# Nanobody variants against a reverse transcriptase zinc-binding domain-containing protein

The target, a reverse transcriptase zinc-binding domain-containing protein from *Brachypodium distachyon*: MVVGNGSSTLFWEDRWMDGRAISKLAPALYQLISKRTCKSRNVNEALADQRWIRDIRGALGPVALWQYIQIRNLVRDVLLTDAADVLQIWI

The starting nanobody, numbered sequentially: QVQLQESGGGLVQAGGSLRLSCKASGITYPLNSVTWYRQAPGKERELVALILRSGRAGTVDSVKGRFTISRDNVQNTVYLEMNNLKPEDTAVYYCNADVPYSKPSYWGQGTQVTVSS

In silico complex, binder last:
């Protein structure tokens, strides 16, 4: 996915971070997110007022702690536009 | 204007205890997260502990069982209880906060912790 406004891209499970999903970049942190949130939280919502931080529902072991810092630093640089999200397709 | 102020540092003998505070001013909302870092002379800044708005927390292995992080959302203050301090804990301790409705994170100016043998 190429993110525009982020409204049609799932924050955790869609491959929107340079072709990689946050669930793959931060698997220990991802396990602290409810399945409902993983299937519904879009990028637009997740970045608004840092909502994705409030979705974390478990104790932060050492690995999840480091992954939290990595993801937090990555997503702070993300700029959303007014454009629709675009799925990259191979023909 | 959001400002963070660390306090509670000082000189303590090995085995002693200190409680650091990170107090936020200029906001009416609880902090989304607060992270403590430390930096010893000649070393890179390193992660110590984190607490989220929900109260969920974590510490790095090197301080596990010795440091406890907590928060008071009414006073917008985060505490780092440091017990059984060792000379290797000597550093400037900084807090960094992610604040609702604000794009940048905020840093305090740091508080010195010195642990003598």
């Amino acid at each position: 996915m190429v993110v525009g406004n982020g409204s049609s891209t799932l924050f955790w499970e869609d491959r929107w971070m340079d072709g990689r999903a946050i669930s793959k970049l931060a698997p220990a942190l991802y396990q602290l997110i409810s399945k409902r949130t993983c299937k519904s939280r879009n990028v637009n919502e997740a970045l608004a007022d840092q909502r994705w931080i409030r979705d974390i529902r478990g104790a932060l072991g050492p690995v999840a702690l480091w992954q939290y810092i990595q993801i937090r630093n990555l997503v702070r640089d993300v700029l959303l536009t007014d454009a629709a999200d675009v799925l990259q397709i191979w023909i | 204007q959001v400002q963070l102020q660390e306090s509670g540092g000082g000189l303590v003998q090995a085995g002693g205890s200190l409680r650091l505070s990170c107090k936020a001013s200029g906001i009416t909302y609880p902090l989304n997260s607060v992270t403590w870092y430390r930096q010893a002379p000649g070393k890179e800044r390193e992660l110590v502990a984190l607490i989220l708005r929900s109260g969920r927390a974590g510490t790095v292995d090197s301080v596990k069982g010795r440091f406890t992080i907590s928060r008071d959302n009414v006073q917008n203050t985060v505490y780092l209880e440091m017990n059984n301090l060792k000379p290797e804990d000597t550093a400037v301790y900084y807090c960094n906060a992610d604040v609702p409705y604000s794009k940048p994170s905020y840093w305090g100016q740091g508080t010195q912790v010195t642990v003598s043998s």

All structures and binding effects here are model predictions, and experiments might show otherwise.

## Arginine 53 to tryptophan and tyrosine 101 to glycine

Following these replacements in CDR2 and CDR3, the complex shows improved predicted binding, and the variant becomes the working design. Binder Arg53 packs on target Arg54, placing like charges together. Tryptophan keeps the packing without the charge, which plausibly relieves repulsion. Gly101 gives up tyrosine's packing on target Asp49 but keeps the backbone hydrogen bond to it, and binder Asn32 gains a hydrogen bond to target Arg54.

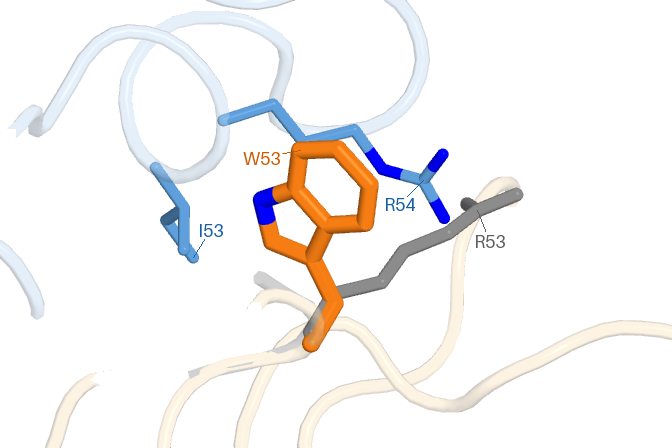
Arginine 53 to tryptophan beside target Ile53 and Arg54, with the old side chain gray, the new one orange and target residues blue. In every panel, a dashed line is a polar contact in that particular model; only those that persist from model to model count as bonds in the text.

## Serine 33 to glutamate and proline 100 to isoleucine

As a result of these CDR1 and CDR3 replacements, predicted affinity falls sharply. Glu33 keeps serine's hydrogen bond to target Tyr68 and adds a salt bridge to target Arg72, while Ile100 loses proline's marginal contact. However, binder Asn32 lets go of target Asp49, Ile53 and Arg54. The new salt bridge may come at the cost of disturbed loops.

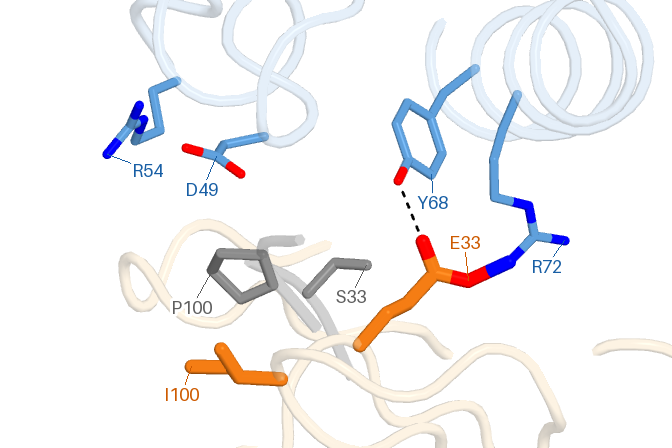
Serine 33 to glutamate and proline 100 to isoleucine, with target Asp49, Arg54, Tyr68 and Arg72.

## Aspartate 98 to serine and lysine 103 to methionine

In terms of predicted binding, this CDR3 pair is a large step backward. In the working design, Asp98 forms a salt bridge with target Arg72, and Lys103 hydrogen-bonds to the backbone of target Val78. Neutral serine cannot supply that charge, nor methionine that hydrogen bond. The variant has no reliable modelled placement, so the cause remains uncertain.

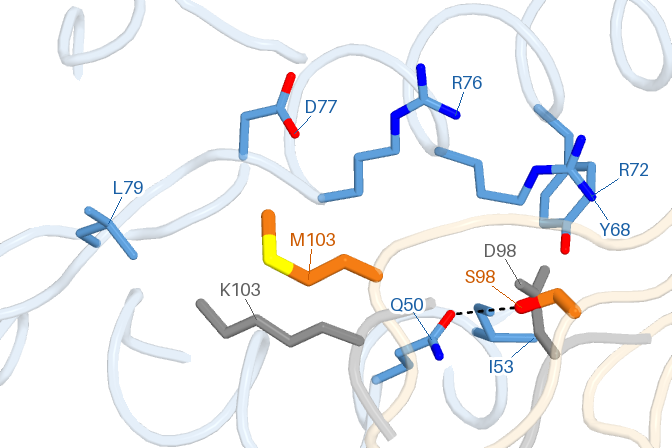
Aspartate 98 to serine and lysine 103 to methionine, with target residues including Arg72 and Arg76.

## Leucine 50 to arginine and glycine 101 to alanine

These replacements are expected to weaken binding greatly. Leu50, in CDR2, packs on Leu65 and Tyr68 of a target helix, where burying a charge would probably be costly. Alanine could also constrain the backbone that bonds to target Asp49. No dependable bound structure emerges to distinguish these possibilities.

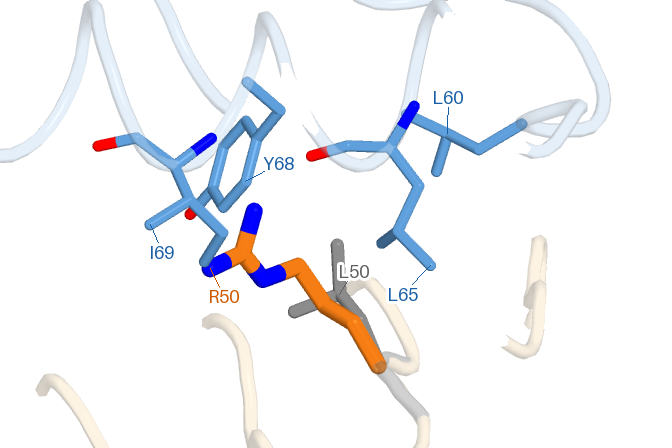
Leucine 50 to arginine, laid onto the earlier design's pose, with target Leu60, Leu65, Tyr68 and Ile69.

## Asparagine 32 to tyrosine and aspartate 98 to tryptophan

The variant assessed here carries two new aromatic residues, and its predicted binding is far weaker than the working design's. Tyr32 trades asparagine's hydrogen bonds to target Asp49, Gln50 and Arg54 for packing, and Trp98 does likewise with the salt bridge to target Arg72. The binder shifts, and its residues 99, 101 and 102 lose their backbone hydrogen bonds. Bulk seems a poor substitute for these polar contacts.

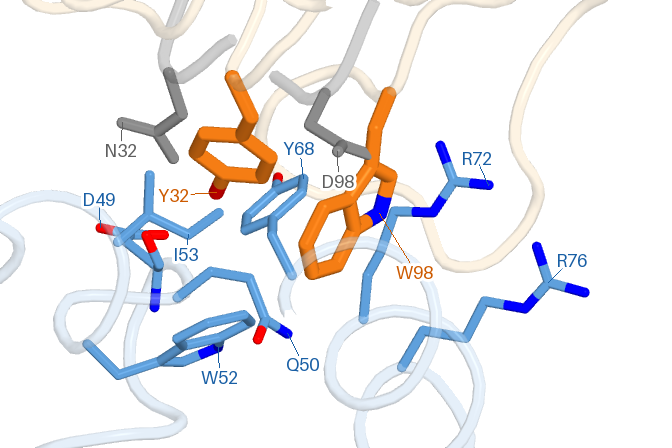
Asparagine 32 to tyrosine and aspartate 98 to tryptophan, with target residues including Gln50, Ile53 and Arg72.

## Serine 102 to leucine and serine 105 to asparagine

For this CDR3 pair, the prediction is reduced binding. Leu102 retains the backbone hydrogen bond to target Gln50, but Asn105 only grazes target Arg72, to which serine hydrogen-bonds. Losing that bond may outweigh the extra packing gained by binder Leu50 and Asp98.

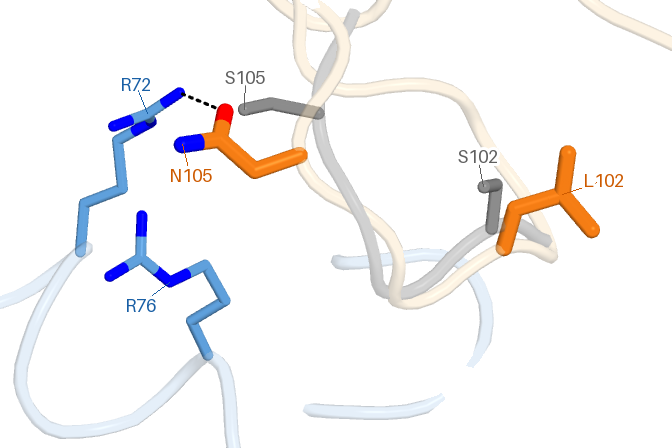
Serine 102 to leucine and serine 105 to asparagine, with target Arg72 and Arg76.

## Arginine 56 to serine and alanine 57 to glycine

Following these CDR2 replacements, modelled binding improves, and both enter the working design. Binder Arg56 rests against target Arg57 and Gly58, whereas serine hydrogen-bonds to the Gly58 backbone. Gly57 preserves the backbone pairing with target Leu60. Binder Ser54 gains a bond to the backbone of target Ile56, and binder Leu50 reaches target Ile69. Smaller residues may let CDR2 settle against this target loop.

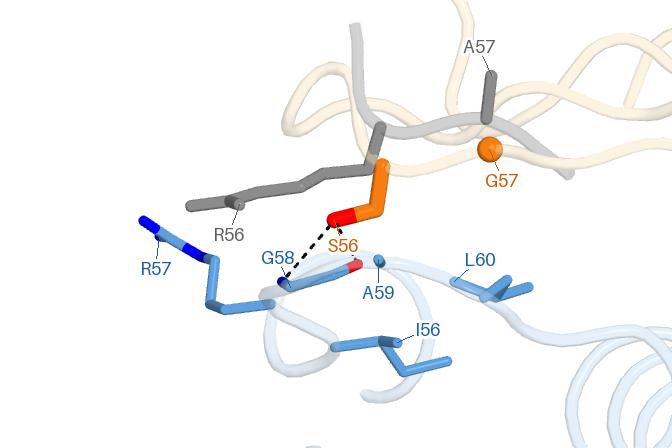
Arginine 56 to serine and alanine 57 to glycine, beside the target loop from Ile56 to Leu60.

## Leucine 50 to arginine and threonine 59 to valine

As a result of these CDR2 replacements, predicted affinity drops steeply, and the model cannot place the binder reliably. Thr59 only brushes target Pro62 and Leu65, whereas Leu50 packs on target Leu65, Tyr68 and Ile69. Arg50 has now fared badly with two different partners, suggesting that this hydrophobic patch resists a charge.

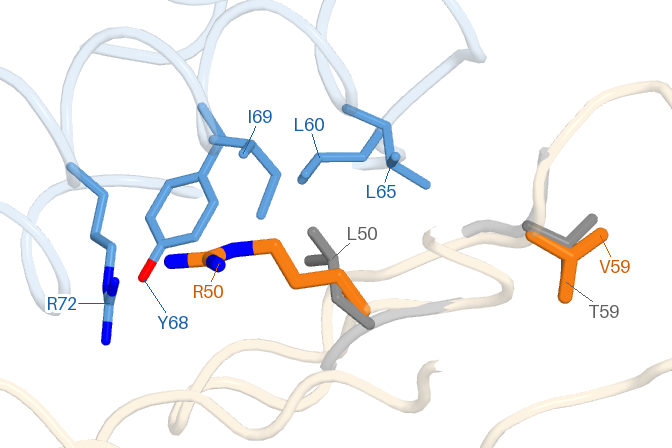
Leucine 50 to arginine and threonine 59 to valine, laid onto the earlier design's pose, with target residues including Leu65, Tyr68 and Ile69.

## Glycine 57 to alanine and lysine 103 to arginine

In terms of predicted binding, this pair is an improvement, and both replacements are carried forward. The restored Ala57 still pairs with the backbone of target Leu60. Arg103 bonds to the backbone of target Arg76, where lysine used Val78. Binder Leu50 adds packing on target Leu60, and binder Ser56 adds a bond to the backbone of target Ile56. Either alanine's stiffer backbone or arginine's reach could contribute.

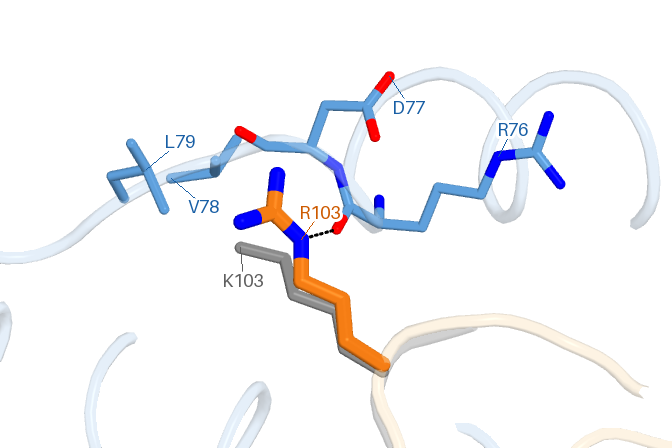
Lysine 103 to arginine, beside target Arg76, Asp77, Val78 and Leu79.

## Leucine 50 to methionine and aspartate 98 to glutamate

These conservative replacements are expected to weaken binding. Met50 covers the same hydrophobic patch as leucine, and Glu98 keeps the salt bridge to target Arg72. Yet binder Val99 and Ser102 lose their backbone bonds to target Gln50, and framework Leu47 leaves target Ile69. The longer acid may displace CDR3, though methionine could share responsibility.

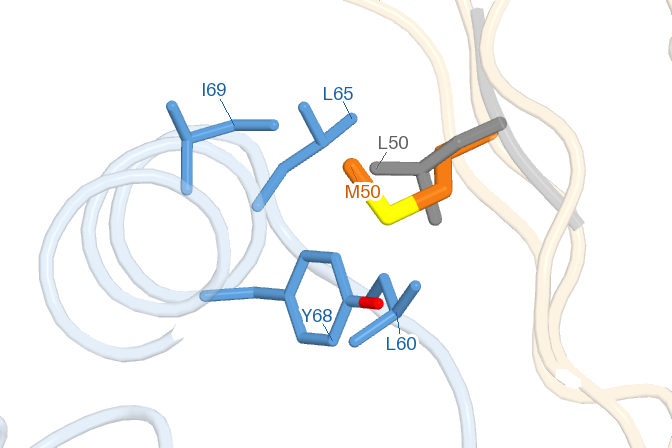
Leucine 50 to methionine, with target Leu60, Leu65, Tyr68 and Ile69.

## Serine 54 to glutamine and arginine 103 to tyrosine

This variant's predicted binding is weaker than that of the working design. In CDR2, Gln54 keeps the bond to the backbone of target Ile56 but loses serine's packing on target Arg57. Tyr103 exchanges the bond to target Arg76's backbone for packing on that residue and a hydrogen bond to target Asp77. These exchanges do not clearly explain the decline.

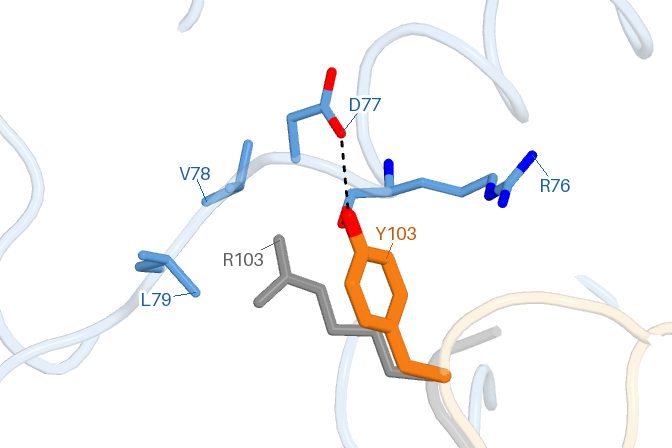
Arginine 103 to tyrosine, beside target Arg76, Asp77, Val78 and Leu79.

## Leucine 52 to alanine and serine 56 to asparagine

For this CDR2 pair, the prediction is greatly reduced binding. Leu52 nestles among target Ile53, Ile56, Leu60 and Tyr68, while alanine scarcely reaches Ile53. Asn56 preserves serine's hydrogen bonds, so the vacated hydrophobic space is the likelier cause. Binder Ser54 also loses its contacts.

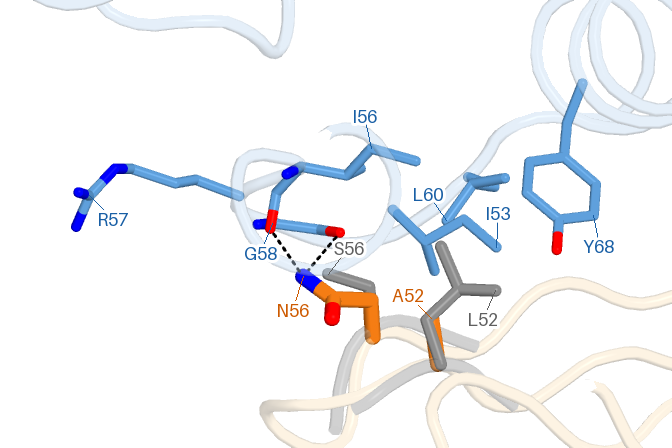
Leucine 52 to alanine and serine 56 to asparagine, with target residues including Ile53, Ile56, Leu60 and Tyr68.

## Serine 56 to aspartate and serine 102 to threonine

Following these replacements, predicted binding is essentially unchanged, and the working design stays. Asp56 bonds to the backbone of target Gly58 but no longer to Ile56, and Thr102 loses the backbone bond to target Gln50. Binder Ser54 loses its contacts, while binder Ser33 bonds to target Tyr68. The lost bonds appear individually dispensable.

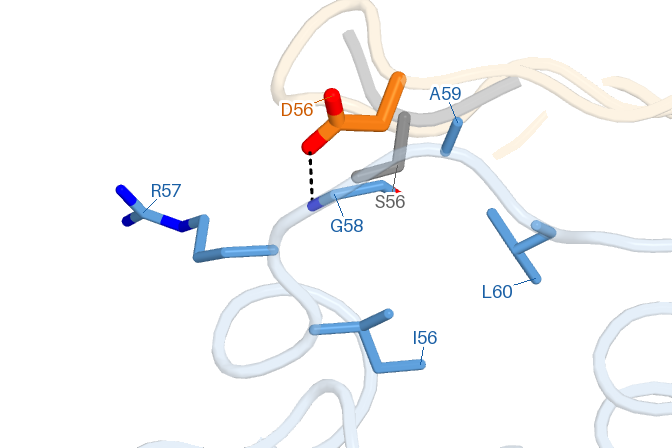
Serine 56 to aspartate, beside the target loop from Ile56 to Leu60.

## Asparagine 32 to leucine and serine 56 to glutamate

As a result of these replacements, computed affinity decreases greatly. Leu32 packs on target Ile53 and Arg54, but its side chain cannot make asparagine's hydrogen bonds to target Asp49 and Arg54. Glu56 bonds to the backbone of target Ala59 instead of Ile56 and Gly58, and binder Leu52 leaves target Tyr68. Both loops may fit less well.

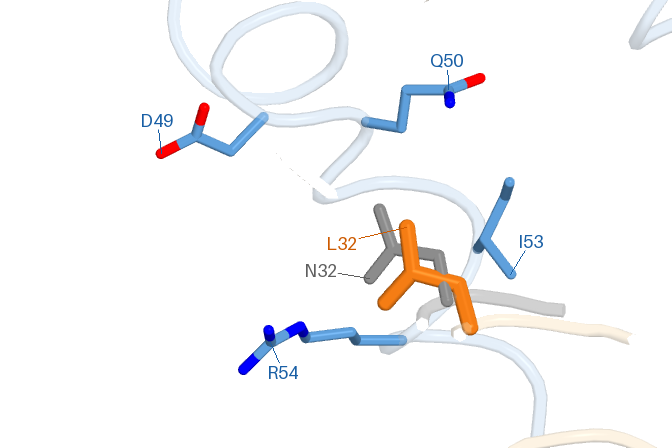
Asparagine 32 to leucine, with target Asp49, Gln50, Ile53 and Arg54.

## Serine 54 to asparagine and arginine 103 to proline

In terms of predicted binding, this pair is neither a gain nor a loss, and it is not adopted. Asn54 keeps the bond to the backbone of target Ile56. Pro103 makes no lasting contact, and binder Leu50 and Leu52 lose some packing. New hydrogen bonds from binder Asn32 and the Pro104 backbone to target Gln50 may compensate.

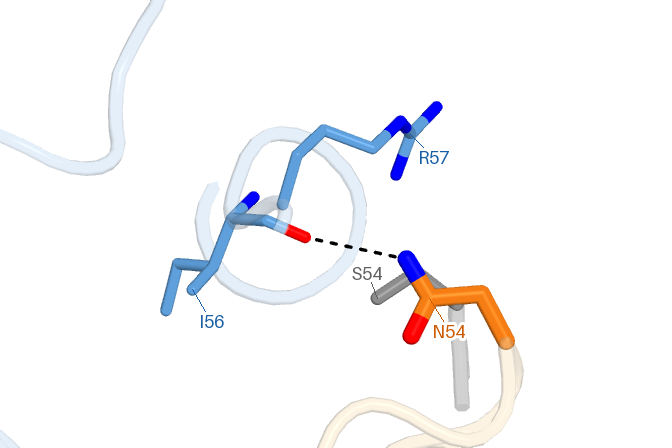
Serine 54 to asparagine, beside target Ile56 and Arg57.

## Asparagine 32 to phenylalanine and aspartate 98 to arginine

These replacements are expected to weaken binding greatly. Phe32 holds none of asparagine's contacts. Arg98 puts a positive charge beside target Arg72, probably turning attraction into repulsion, and binder Val99 loses its backbone bond to target Gln50.

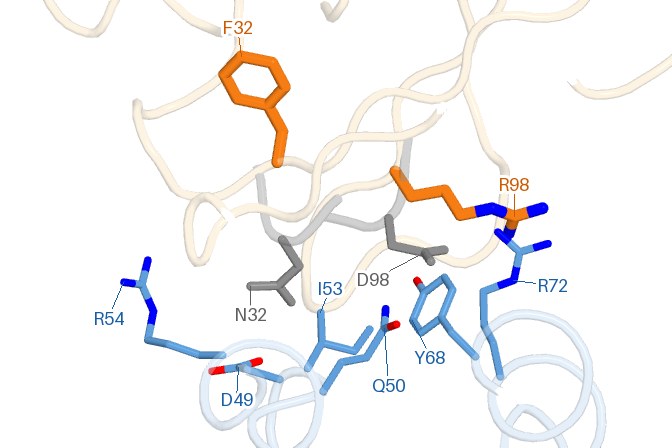
Asparagine 32 to phenylalanine and aspartate 98 to arginine, with target residues including Asp49, Gln50, Arg54 and Arg72.

## What the predictions favor

The best design carries arginine 53 to tryptophan, arginine 56 to serine, tyrosine 101 to glycine and lysine 103 to arginine. Its interface is confidently modelled, and its predicted binding is far better than the starting nanobody's.

Its sequence: QVQLQESGGGLVQAGGSLRLSCKASGITYPLNSVTWYRQAPGKERELVALILWSGSAGTVDSVKGRFTISRDNVQNTVYLEMNNLKPEDTAVYYCNADVPGSRPSYWGQGTQVTVSS

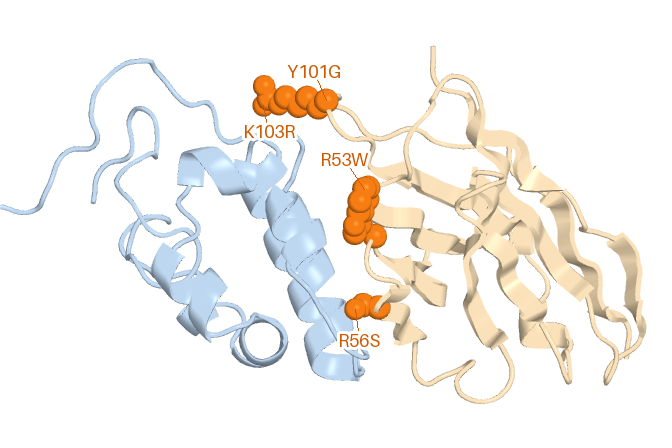
The whole final complex, with the target pale blue, the binder pale orange and side chains that differ from the start as orange spheres.

Because replacements came in pairs, preferences at single positions are inferences. The predictions favor leucines at binder positions 50 and 52, supported by framework Leu47, covering the hydrophobic surface around target Leu60, Leu65, Tyr68 and Ile69. They also favor compact polar anchors: binder Asn32 toward target Asp49 and Arg54, and binder Asp98 and Ser105 toward target Arg72.

Near target Arg54 and Arg57, removing positive charge appears helpful, with tryptophan at binder position 53 and a small polar residue at 56. Backbone hydrogen bonds complete the interface, from CDR2 to target Leu60 and from CDR3 to target Asp49 and Gln50. Binder positions 54, 102 and 103 tolerate some substitutes.

The changes to avoid are a positive charge at binder position 50, a much smaller side chain at 52, hydrophobic or aromatic residues at 32, and any departure from the short acid at 98.